Substitutions in a minibinder against oxygen regulatory protein NreC

The target is the oxygen regulatory protein NreC from Pandoraea, possibly a single domain of it.

Target sequence: MTGCIGVVVVEDHELLADGLCLLIEQDLGWRVLARVVNGLDVYRACVVHRPALMMLDLGLPGMDGVDVIRQCAQRWRDLRIVVNSASDDSERARQSLEAGAAAYVLKSSPRTTLIHASYQVIRGERFVDPAVFGGMHDPGGARHVPRPCAVEMPERLLTLRERQVLKLVAEGQRNRDIAQLLSISVKTVETHRLNMMRKLDAHNVADIVNWAHRLRMML

Starting binder sequence: MPSDDELIDALRDDVQRAIDDYESGDPDAMERGREIIRDAGLFIPAHLRDAYIRELDATESPEARAFLRESYRRGRAELGDDDDDWFEDR

Folding the sequences together gives this model.
Amino acid sequence: MTGCIGVVVVEDHELLADGLCLLIEQDLGWRVLARVVNGLDVYRACVVHRPALMMLDLGLPGMDGVDVIRQCAQRWRDLRIVVNSASDDSERARQSLEAGAAAYVLKSSPRTTLIHASYQVIRGERFVDPAVFGGMHDPGGARHVPRPCAVEMPERLLTLRERQVLKLVAEGQRNRDIAQLLSISVKTVETHRLNMMRKLDAHNVADIVNWAHRLRMML
Amino acid sequence: MPSDDELIDALRDDVQRAIDDYESGDPDAMERGREIIRDAGLFIPAHLRDAYIRELDATESPEARAFLRESYRRGRAELGDDDDDWFEDR
Repeated sequence: MTGCIGVVVVEDHELLADGLCLLIEQDLGWRVLARVVNGLDVYRACVVHRPALMMLDLGLPGMDGVDVIRQCAQRWRDLRIVVNSASDDSERARQSLEAGAAAYVLKSSPRTTLIHASYQVIRGERFVDPAVFGGMHDPGGARHVPRPCAVEMPERLLTLRERQVLKLVAEGQRNRDIAQLLSISVKTVETHRLNMMRKLDAHNVADIVNWAHRLRMML
Repeated sequence: MPSDDELIDALRDDVQRAIDDYESGDPDAMERGREIIRDAGLFIPAHLRDAYIRELDATESPEARAFLRESYRRGRAELGDDDDDWFEDR
């Protein structure tokens, strides 16, 4: 093995990010290349630093963590993505793994669980924290009988831009602020917002916030 | 966080990598090259787009330049933003 494993840490909580950096450098012996606090900045960090591993919190401002996983896994096929999440929601874990995460580890689990998961994924293996499915579900039941009438999933109807706008509106950003964050015109934000609202049958901000919660996009 | 200069330098390297992948003739490498440039179309900050487009257009090979332009255009079209017409300036 040549070279040290380079890691990007994506975590908006400063003390938690400090803890992850110590784990990476002291316990794993790897190198932290960058600390990212907003999902919208992950692309920039990965293009510049080209990490071998990303430790990602799903509860990011800006861009939904599952969208971050999907985009990064498609772009960098050798990047190993380890989700470190406060949420034991099995649907978020499933979404993350389907998007291309190599591991899903709860923040409530011991540090040794995250260390173990990190070694597993660098070796090309996958890891799902047993506590995510603890007692309520058969973890081996990944195959499901298709429903006779499929309910259309609204998030699959939304474009990436529409999903970005949905999340930012739900976070309380005004169209002017969204335009600045996404580096597009206010007119373009209004177009994406209108299209997103039409697809979701949303008529006001409260409907948008409710949809963001239903889609599990909220912090 | 990387500076704008660091990002442009890394993107220039990505453009060369995408060209090398395209010219390899390997279908999997060519698709990776398309993805590199498409993703720049999705994610590059607006204030850096002109600089990035100059990197794409600096490519001397007409075939490579067409590949880069199409890949970038696909990323921009995927977003649906109405502010990106430079590929139609012929």

All structures and changes in binding described here are computed, not measured.

As a result of Leu11Val and Arg38Glu in the binder, much predicted affinity is lost. Leu11, in helix 1, packs against target Val47, which the shorter valine no longer steadily reaches. Arg38, in helix 2, only grazes target Gln71 and Gln74, and glutamate makes no lasting contact. The salt bridge from binder Asp4 to target Arg44 also disappears. Looser seating of helix 1 is a plausible cause, and the starting design remains the current lead.

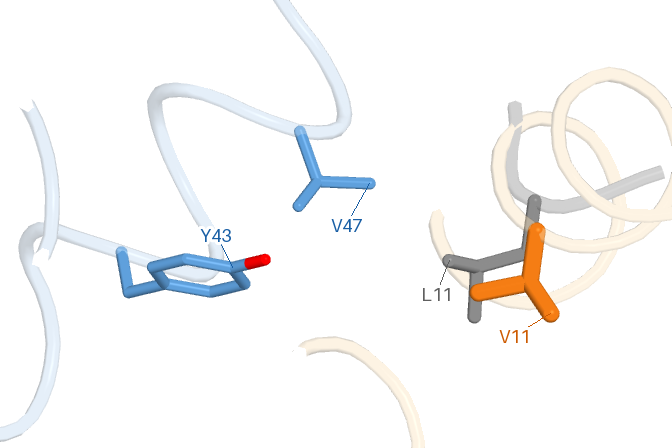
Leu11Val near target Tyr43 and Val47, with the old side chain in gray, the new one in orange and target residues in blue. Only one of the repeated predictions is pictured each time, with dashes for its possible hydrogen bonds; the text goes by what most predictions agree on, which may be fewer bonds.

The mutant carrying Asp4Glu and Arg32Leu seems, in the model, to bind far less well. Binder Asp4, in helix 1, forms the salt bridge with target Arg44, while binder Arg32, in helix 2, lies near the like-charged target Arg77. Keeping the first charge and removing the second looks harmless, yet the mutant cannot be placed reliably on the target. There are thus no new contacts to show which substitution is responsible.

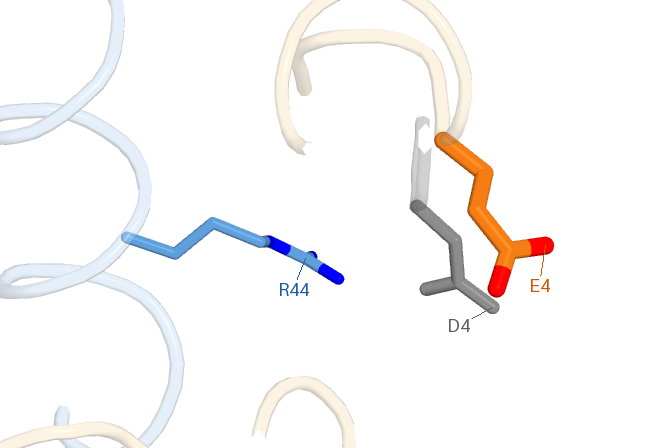
Asp4Glu beside target Arg44.

For this binder, Leu42Val with Arg49Trp is predicted to hinder binding. Position 42, in helix 2, trades a faint contact with target Gln71 for faint ones with target Arg161 and Leu182. In helix 3, tryptophan removes the like charge near target Arg161 but finds no steady partner. Although new backbone hydrogen bonds form, binder Met1, Pro2 and Asp4 lose contacts with target Arg44, which may outweigh the gain.

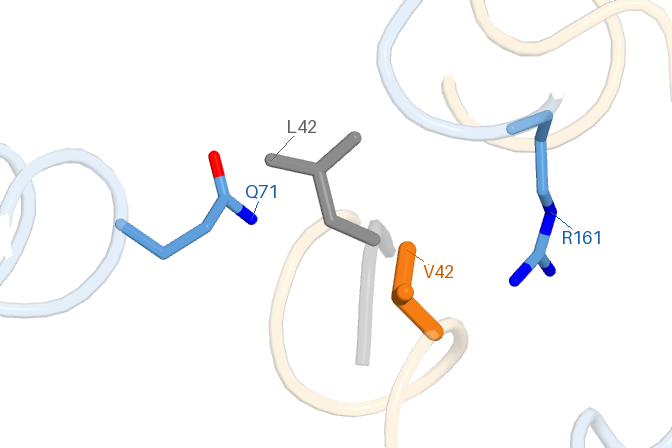
Leu42Val with target Gln71 and Arg161.

With Glu31Ser and Ile36Leu, both in helix 2, the binder may well bind much less avidly, according to the prediction. Neither glutamate nor serine at position 31 steadily touches the target. Leucine packs on target Arg75 as isoleucine does, and binder Asp39 even gains a salt bridge to that arginine. These contacts do not explain the loss.

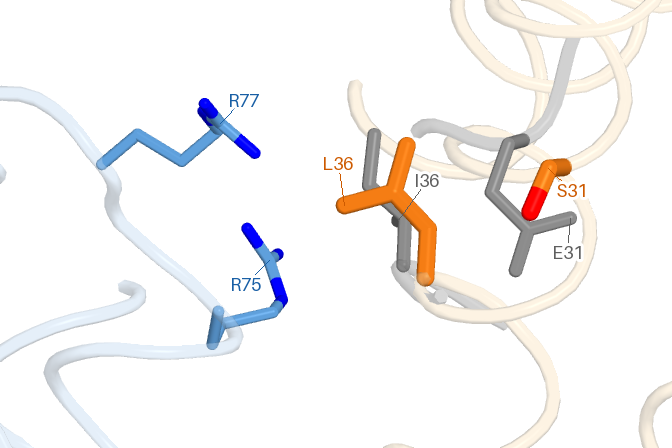
Ile36Leu and Glu31Ser with target Arg75 and Arg77.

Set against the current lead, the mutant with Met1Ser and Glu6Phe is far inferior in computed binding. Binder Met1, in the N-terminal loop, rests on target Asp41 and Arg44, and binder Glu6, in helix 1, rests on target Val48. Serine offers less packing surface, and phenylalanine replaces a flexible acid with a bulky ring. Either might disturb this end of the interface, but the model finds no dependable arrangement of the complex.

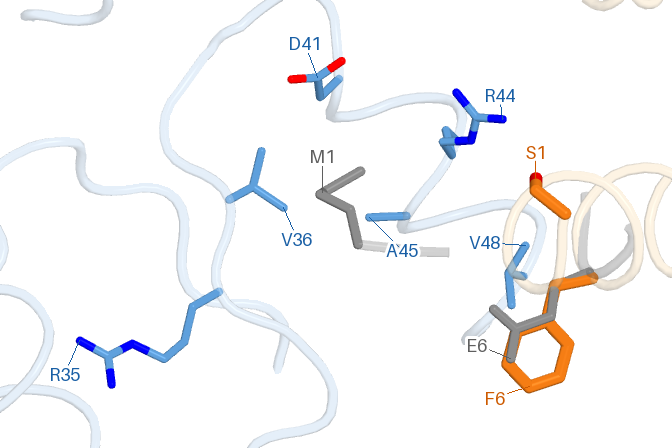
Met1Ser and Glu6Phe, superimposed on the earlier design's pose, near target Asp41, Arg44, Ala45 and Val48.

Asp4Trp and Glu6Met together bring a large fall in predicted affinity. Both remove acids from helix 1, and tryptophan cannot reproduce the salt bridge to target Arg44. Again the binding mode is uncertain. Since the mutant containing Asp4Glu also fares badly, charge alone may not suffice at position 4, although neither replacement is tested by itself.

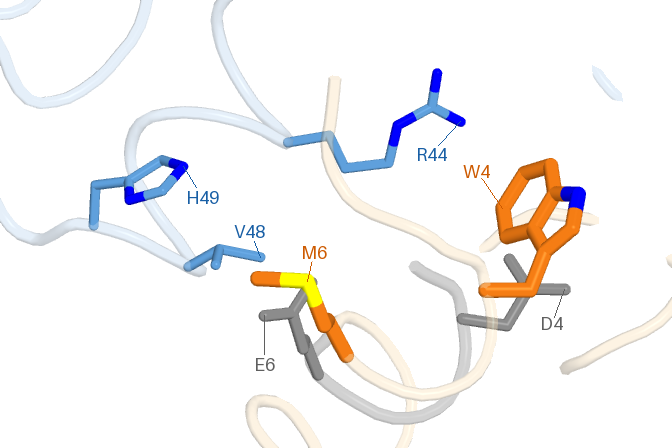
Asp4Trp and Glu6Met with target Arg44, Val48 and His49.

Leu42Gln with Phe43Ile appears to hurt modelled binding severely. Binder Phe43, in helix 2, spreads its ring across target Tyr43, Gln71 and Leu160, whereas the smaller, branched isoleucine retains only the tyrosine. Binder Gln42 brushes target Arg161 instead of Gln71, and helix 1 loses contacts with target Arg44 and Val47. This patch may need a broad, flat side chain.

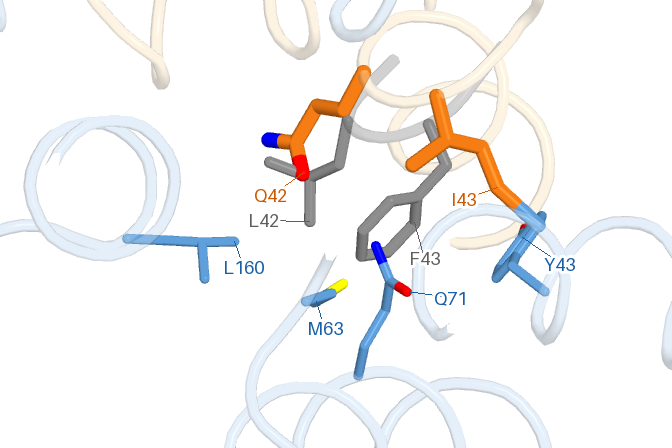
Phe43Ile and Leu42Gln with target Tyr43, Met63, Gln71 and Leu160.

The combination of Glu31Gln and Asp81Gln is expected to hinder binding. Position 31 again makes no steady contact. Binder Asp81, in the loop after helix 4, forms a salt bridge with target Arg161, packs on target Thr188 and hydrogen-bonds to target His192. Neutral glutamine keeps only a slight touch on the threonine. The loss of these polar interactions is the likelier cause, despite new backbone hydrogen bonds elsewhere.

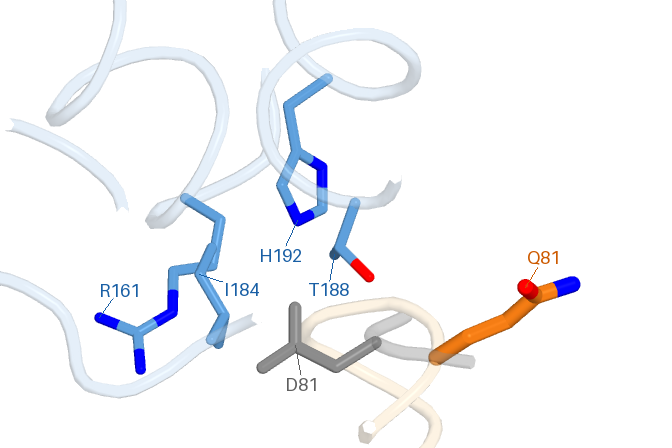
Asp81Gln with target Arg161, Ile184, Thr188 and His192.

With Leu48Ile and Arg49Phe, both in helix 3, the binder is predicted to hold the target much less avidly. Leu48 only skims target Arg44, and neither new side chain has a lasting target contact. Binder Phe43 also loses target Leu160. As with tryptophan, an aromatic residue at position 49 removes an apparent repulsion from target Arg161 without supplying any steady packing.

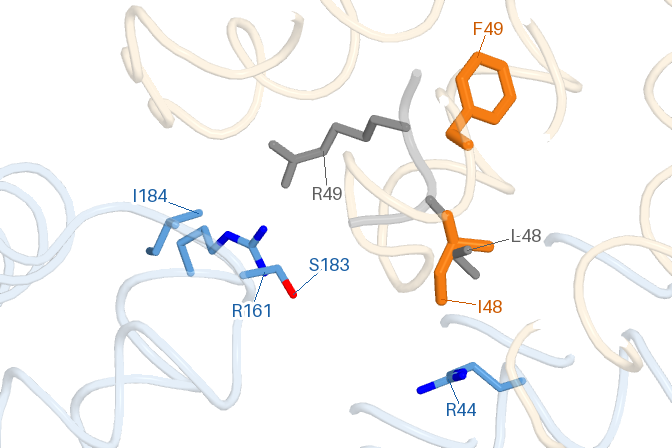
Arg49Phe and Leu48Ile with target Arg44, Arg161, Ser183 and Ile184.

Compared with the current lead, still the starting design, the mutant with Glu31Asp and Ala40Gly is inferior in predicted binding. Position 31 stays clear of the target, while glycine gives up the light contact of binder Ala40 with target Tyr43. The binder's N-terminal residues also lose contacts with target Arg44. Glycine tends to destabilize helices, so helix 2 may hold its shape less well.

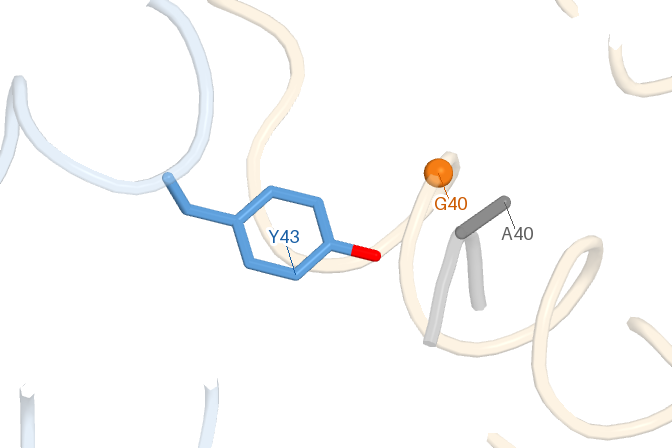
Ala40Gly beside target Tyr43.

As a result of Leu7Phe and Ala46Asp, predicted affinity is gained. Binder Leu7, in helix 1, packs on target Arg44, Val47 and Val48; phenylalanine keeps these and also reaches target Tyr43. New backbone hydrogen bonds link binder Ser3 to target Arg44 and binder Ala40 to target Tyr43. In helix 3, Asp46 only grazes target Ser183 and Ile184, where alanine packs on the serine. Fuller coverage of the hydrophobic patch by the ring is the more obvious explanation, though the substitutions are not separated. Both are carried forward, and this mutant becomes the current lead.

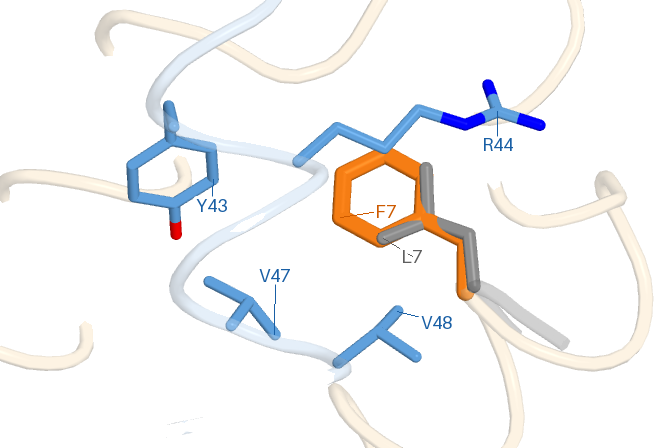
Leu7Phe with target Tyr43, Arg44, Val47 and Val48.

Asp14Lys with Leu48Phe seems to do great harm to computed binding. Binder Asp14, in helix 1, forms salt bridges with target Arg50 and Arg75, so lysine would bring a positive charge to an already positive site. Phenylalanine adds bulk at position 48, which hardly meets the target. The charge reversal is the natural suspect, but no trustworthy placement emerges to confirm it.

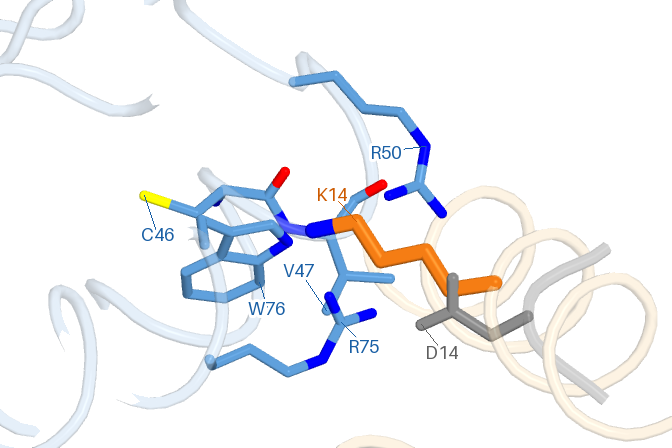
Asp14Lys, superimposed on the earlier design's pose, near target Val47, Arg50, Arg75 and Trp76.

For this binder, Arg17Asp with Phe43Met hinders predicted binding. Binder Arg17, in helix 1, packs on target Arg50 despite their like charges, and aspartate makes a salt bridge there instead. However, the ring of binder Phe43 covers target Tyr43, Met63, Gln71 and Leu160 in the current lead, and methionine keeps only the tyrosine. The lost packing may count for more than the new ion pair.

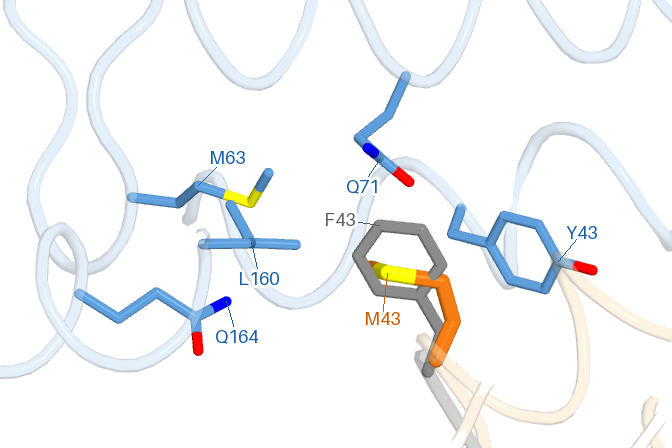
Phe43Met with target Tyr43, Met63, Gln71, Leu160 and Gln164.

With Arg17Asp and Ile36Tyr, the modelled binder may well bind less avidly. This time binder Asp17 has no steady partner, so its salt bridge is not dependable. Binder Tyr36 still packs on target Arg75, but binder Asp39 loses that arginine and binder Phe43 loses target Leu160. The larger ring may shift helix 2, although Arg17Asp could also contribute to the loss in both mutants that carry it.

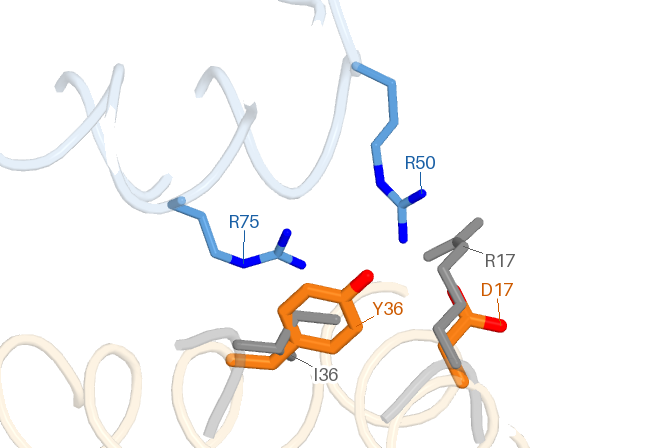
Ile36Tyr and Arg17Asp with target Arg50 and Arg75.

The mutant with Glu55Leu and Leu79Asn, set against the current lead, is superior in predicted binding. Position 55, in helix 3, has no steady target contact before or after. In helix 4, Leu79 packs on target Arg161, whereas asparagine only brushes that residue and target His192. Binder Leu42 and Asp81 now pack on the arginine, while the contacts of binder Phe43 with target Leu160 and binder Asp81 with target Thr188 lapse. The smaller side chain may let its neighbors settle around the arginine, but an effect of Leu55 on the fold is also possible. This mutant becomes the current lead, with both substitutions retained.

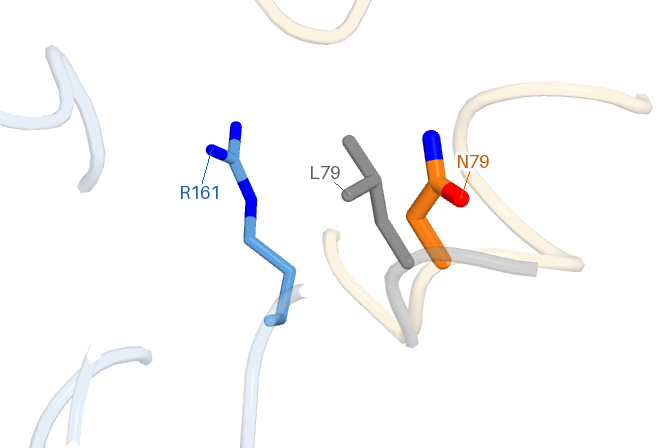
Leu79Asn beside target Arg161.

As a result of Asp39Val and Phe43Tyr, predicted affinity is essentially neither gained nor lost. In helix 2, valine keeps the packing of Asp39 on target Arg75 and adds target Tyr43. The new tyrosine at binder position 43 also packs on target Tyr43 but loses target Met63. A salt bridge forms between binder Asp28 and target Arg77, while binder Ala40 loses its backbone hydrogen bond. Gains and losses may cancel, or an aromatic ring may simply be adequate here. The current lead is unchanged.

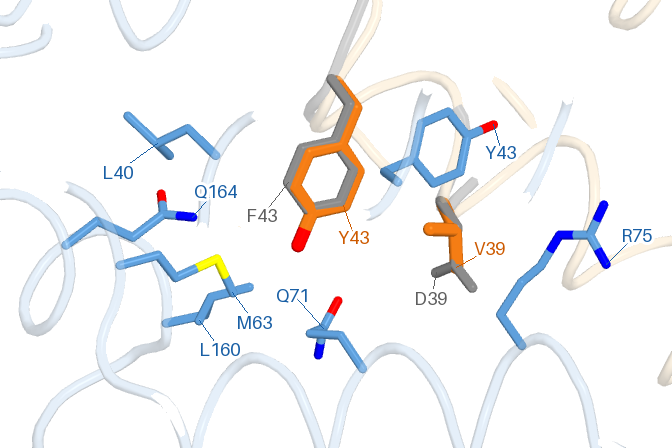
Phe43Tyr and Asp39Val with target Leu40, Tyr43, Met63, Gln71, Arg75 and Leu160.

Asp14Asn with Ile36Thr appears to hurt modelled binding greatly. Binder Asn14 hydrogen-bonds to the backbone of target Val47 but cannot replace the salt bridges to target Arg50 and Arg75. The smaller binder Thr36 scarcely reaches target Arg75, and binder Phe7 and Ala40 lose their contacts with target Tyr43. Both substitutions reduce contact with the same arginine, and together with the lysine mutant this suggests that position 14 needs a negative charge.

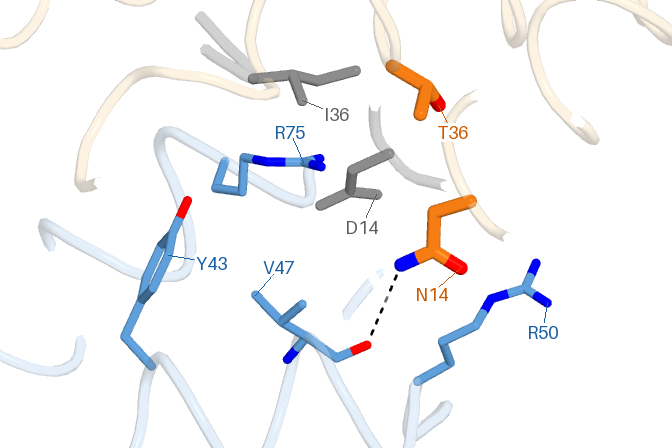
Asp14Asn and Ile36Thr with target Tyr43, Val47, Arg50 and Arg75.

The best design overall carries Leu7Phe, Ala46Asp, Glu55Leu and Leu79Asn. Its predicted binding is far better than that of the starting design, and its interface is modelled with confidence.

Final binder sequence: MPSDDEFIDALRDDVQRAIDDYESGDPDAMERGREIIRDAGLFIPDHLRDAYIRLLDATESPEARAFLRESYRRGRAENGDDDDDWFEDR

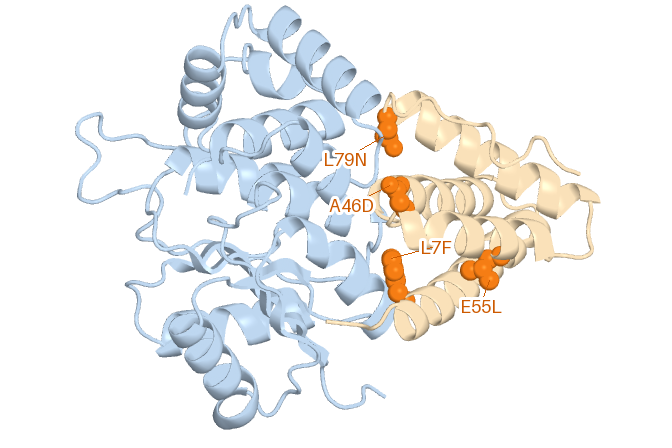
The whole final complex, with the target in pale blue, the binder in pale orange and side chains that differ from the start as orange spheres.

The predictions favor a binder that covers the target's hydrophobic surface with rings and meets its arginines with well-placed acids, though every preference is inferred from paired substitutions. Phenylalanine at binder position 7 covers target Tyr43, Arg44, Val47 and Val48. Position 43 prefers an aromatic residue against target Tyr43, with phenylalanine also reaching target Met63. Aspartates are favored at binder position 4 for target Arg44, at 14 for target Arg50 and Arg75, and at 81 for target Arg161 and His192. Binder Met1 and Pro2 add packing on target Arg44, as do Ile36 on target Arg75 and Leu42 on target Leu160 and Arg161. The smaller, polar asparagine is accommodated at position 79.

The predictions disfavor removing those aspartates, replacing the ring at 43 with a nonaromatic side chain, exchanging Ile36 or Leu42, and shortening Leu11 or Ala40. They also give no support to replacing binder Arg17, Arg32 or Arg49 merely because each lies near a target arginine, since every mutant that does so is predicted to bind less well.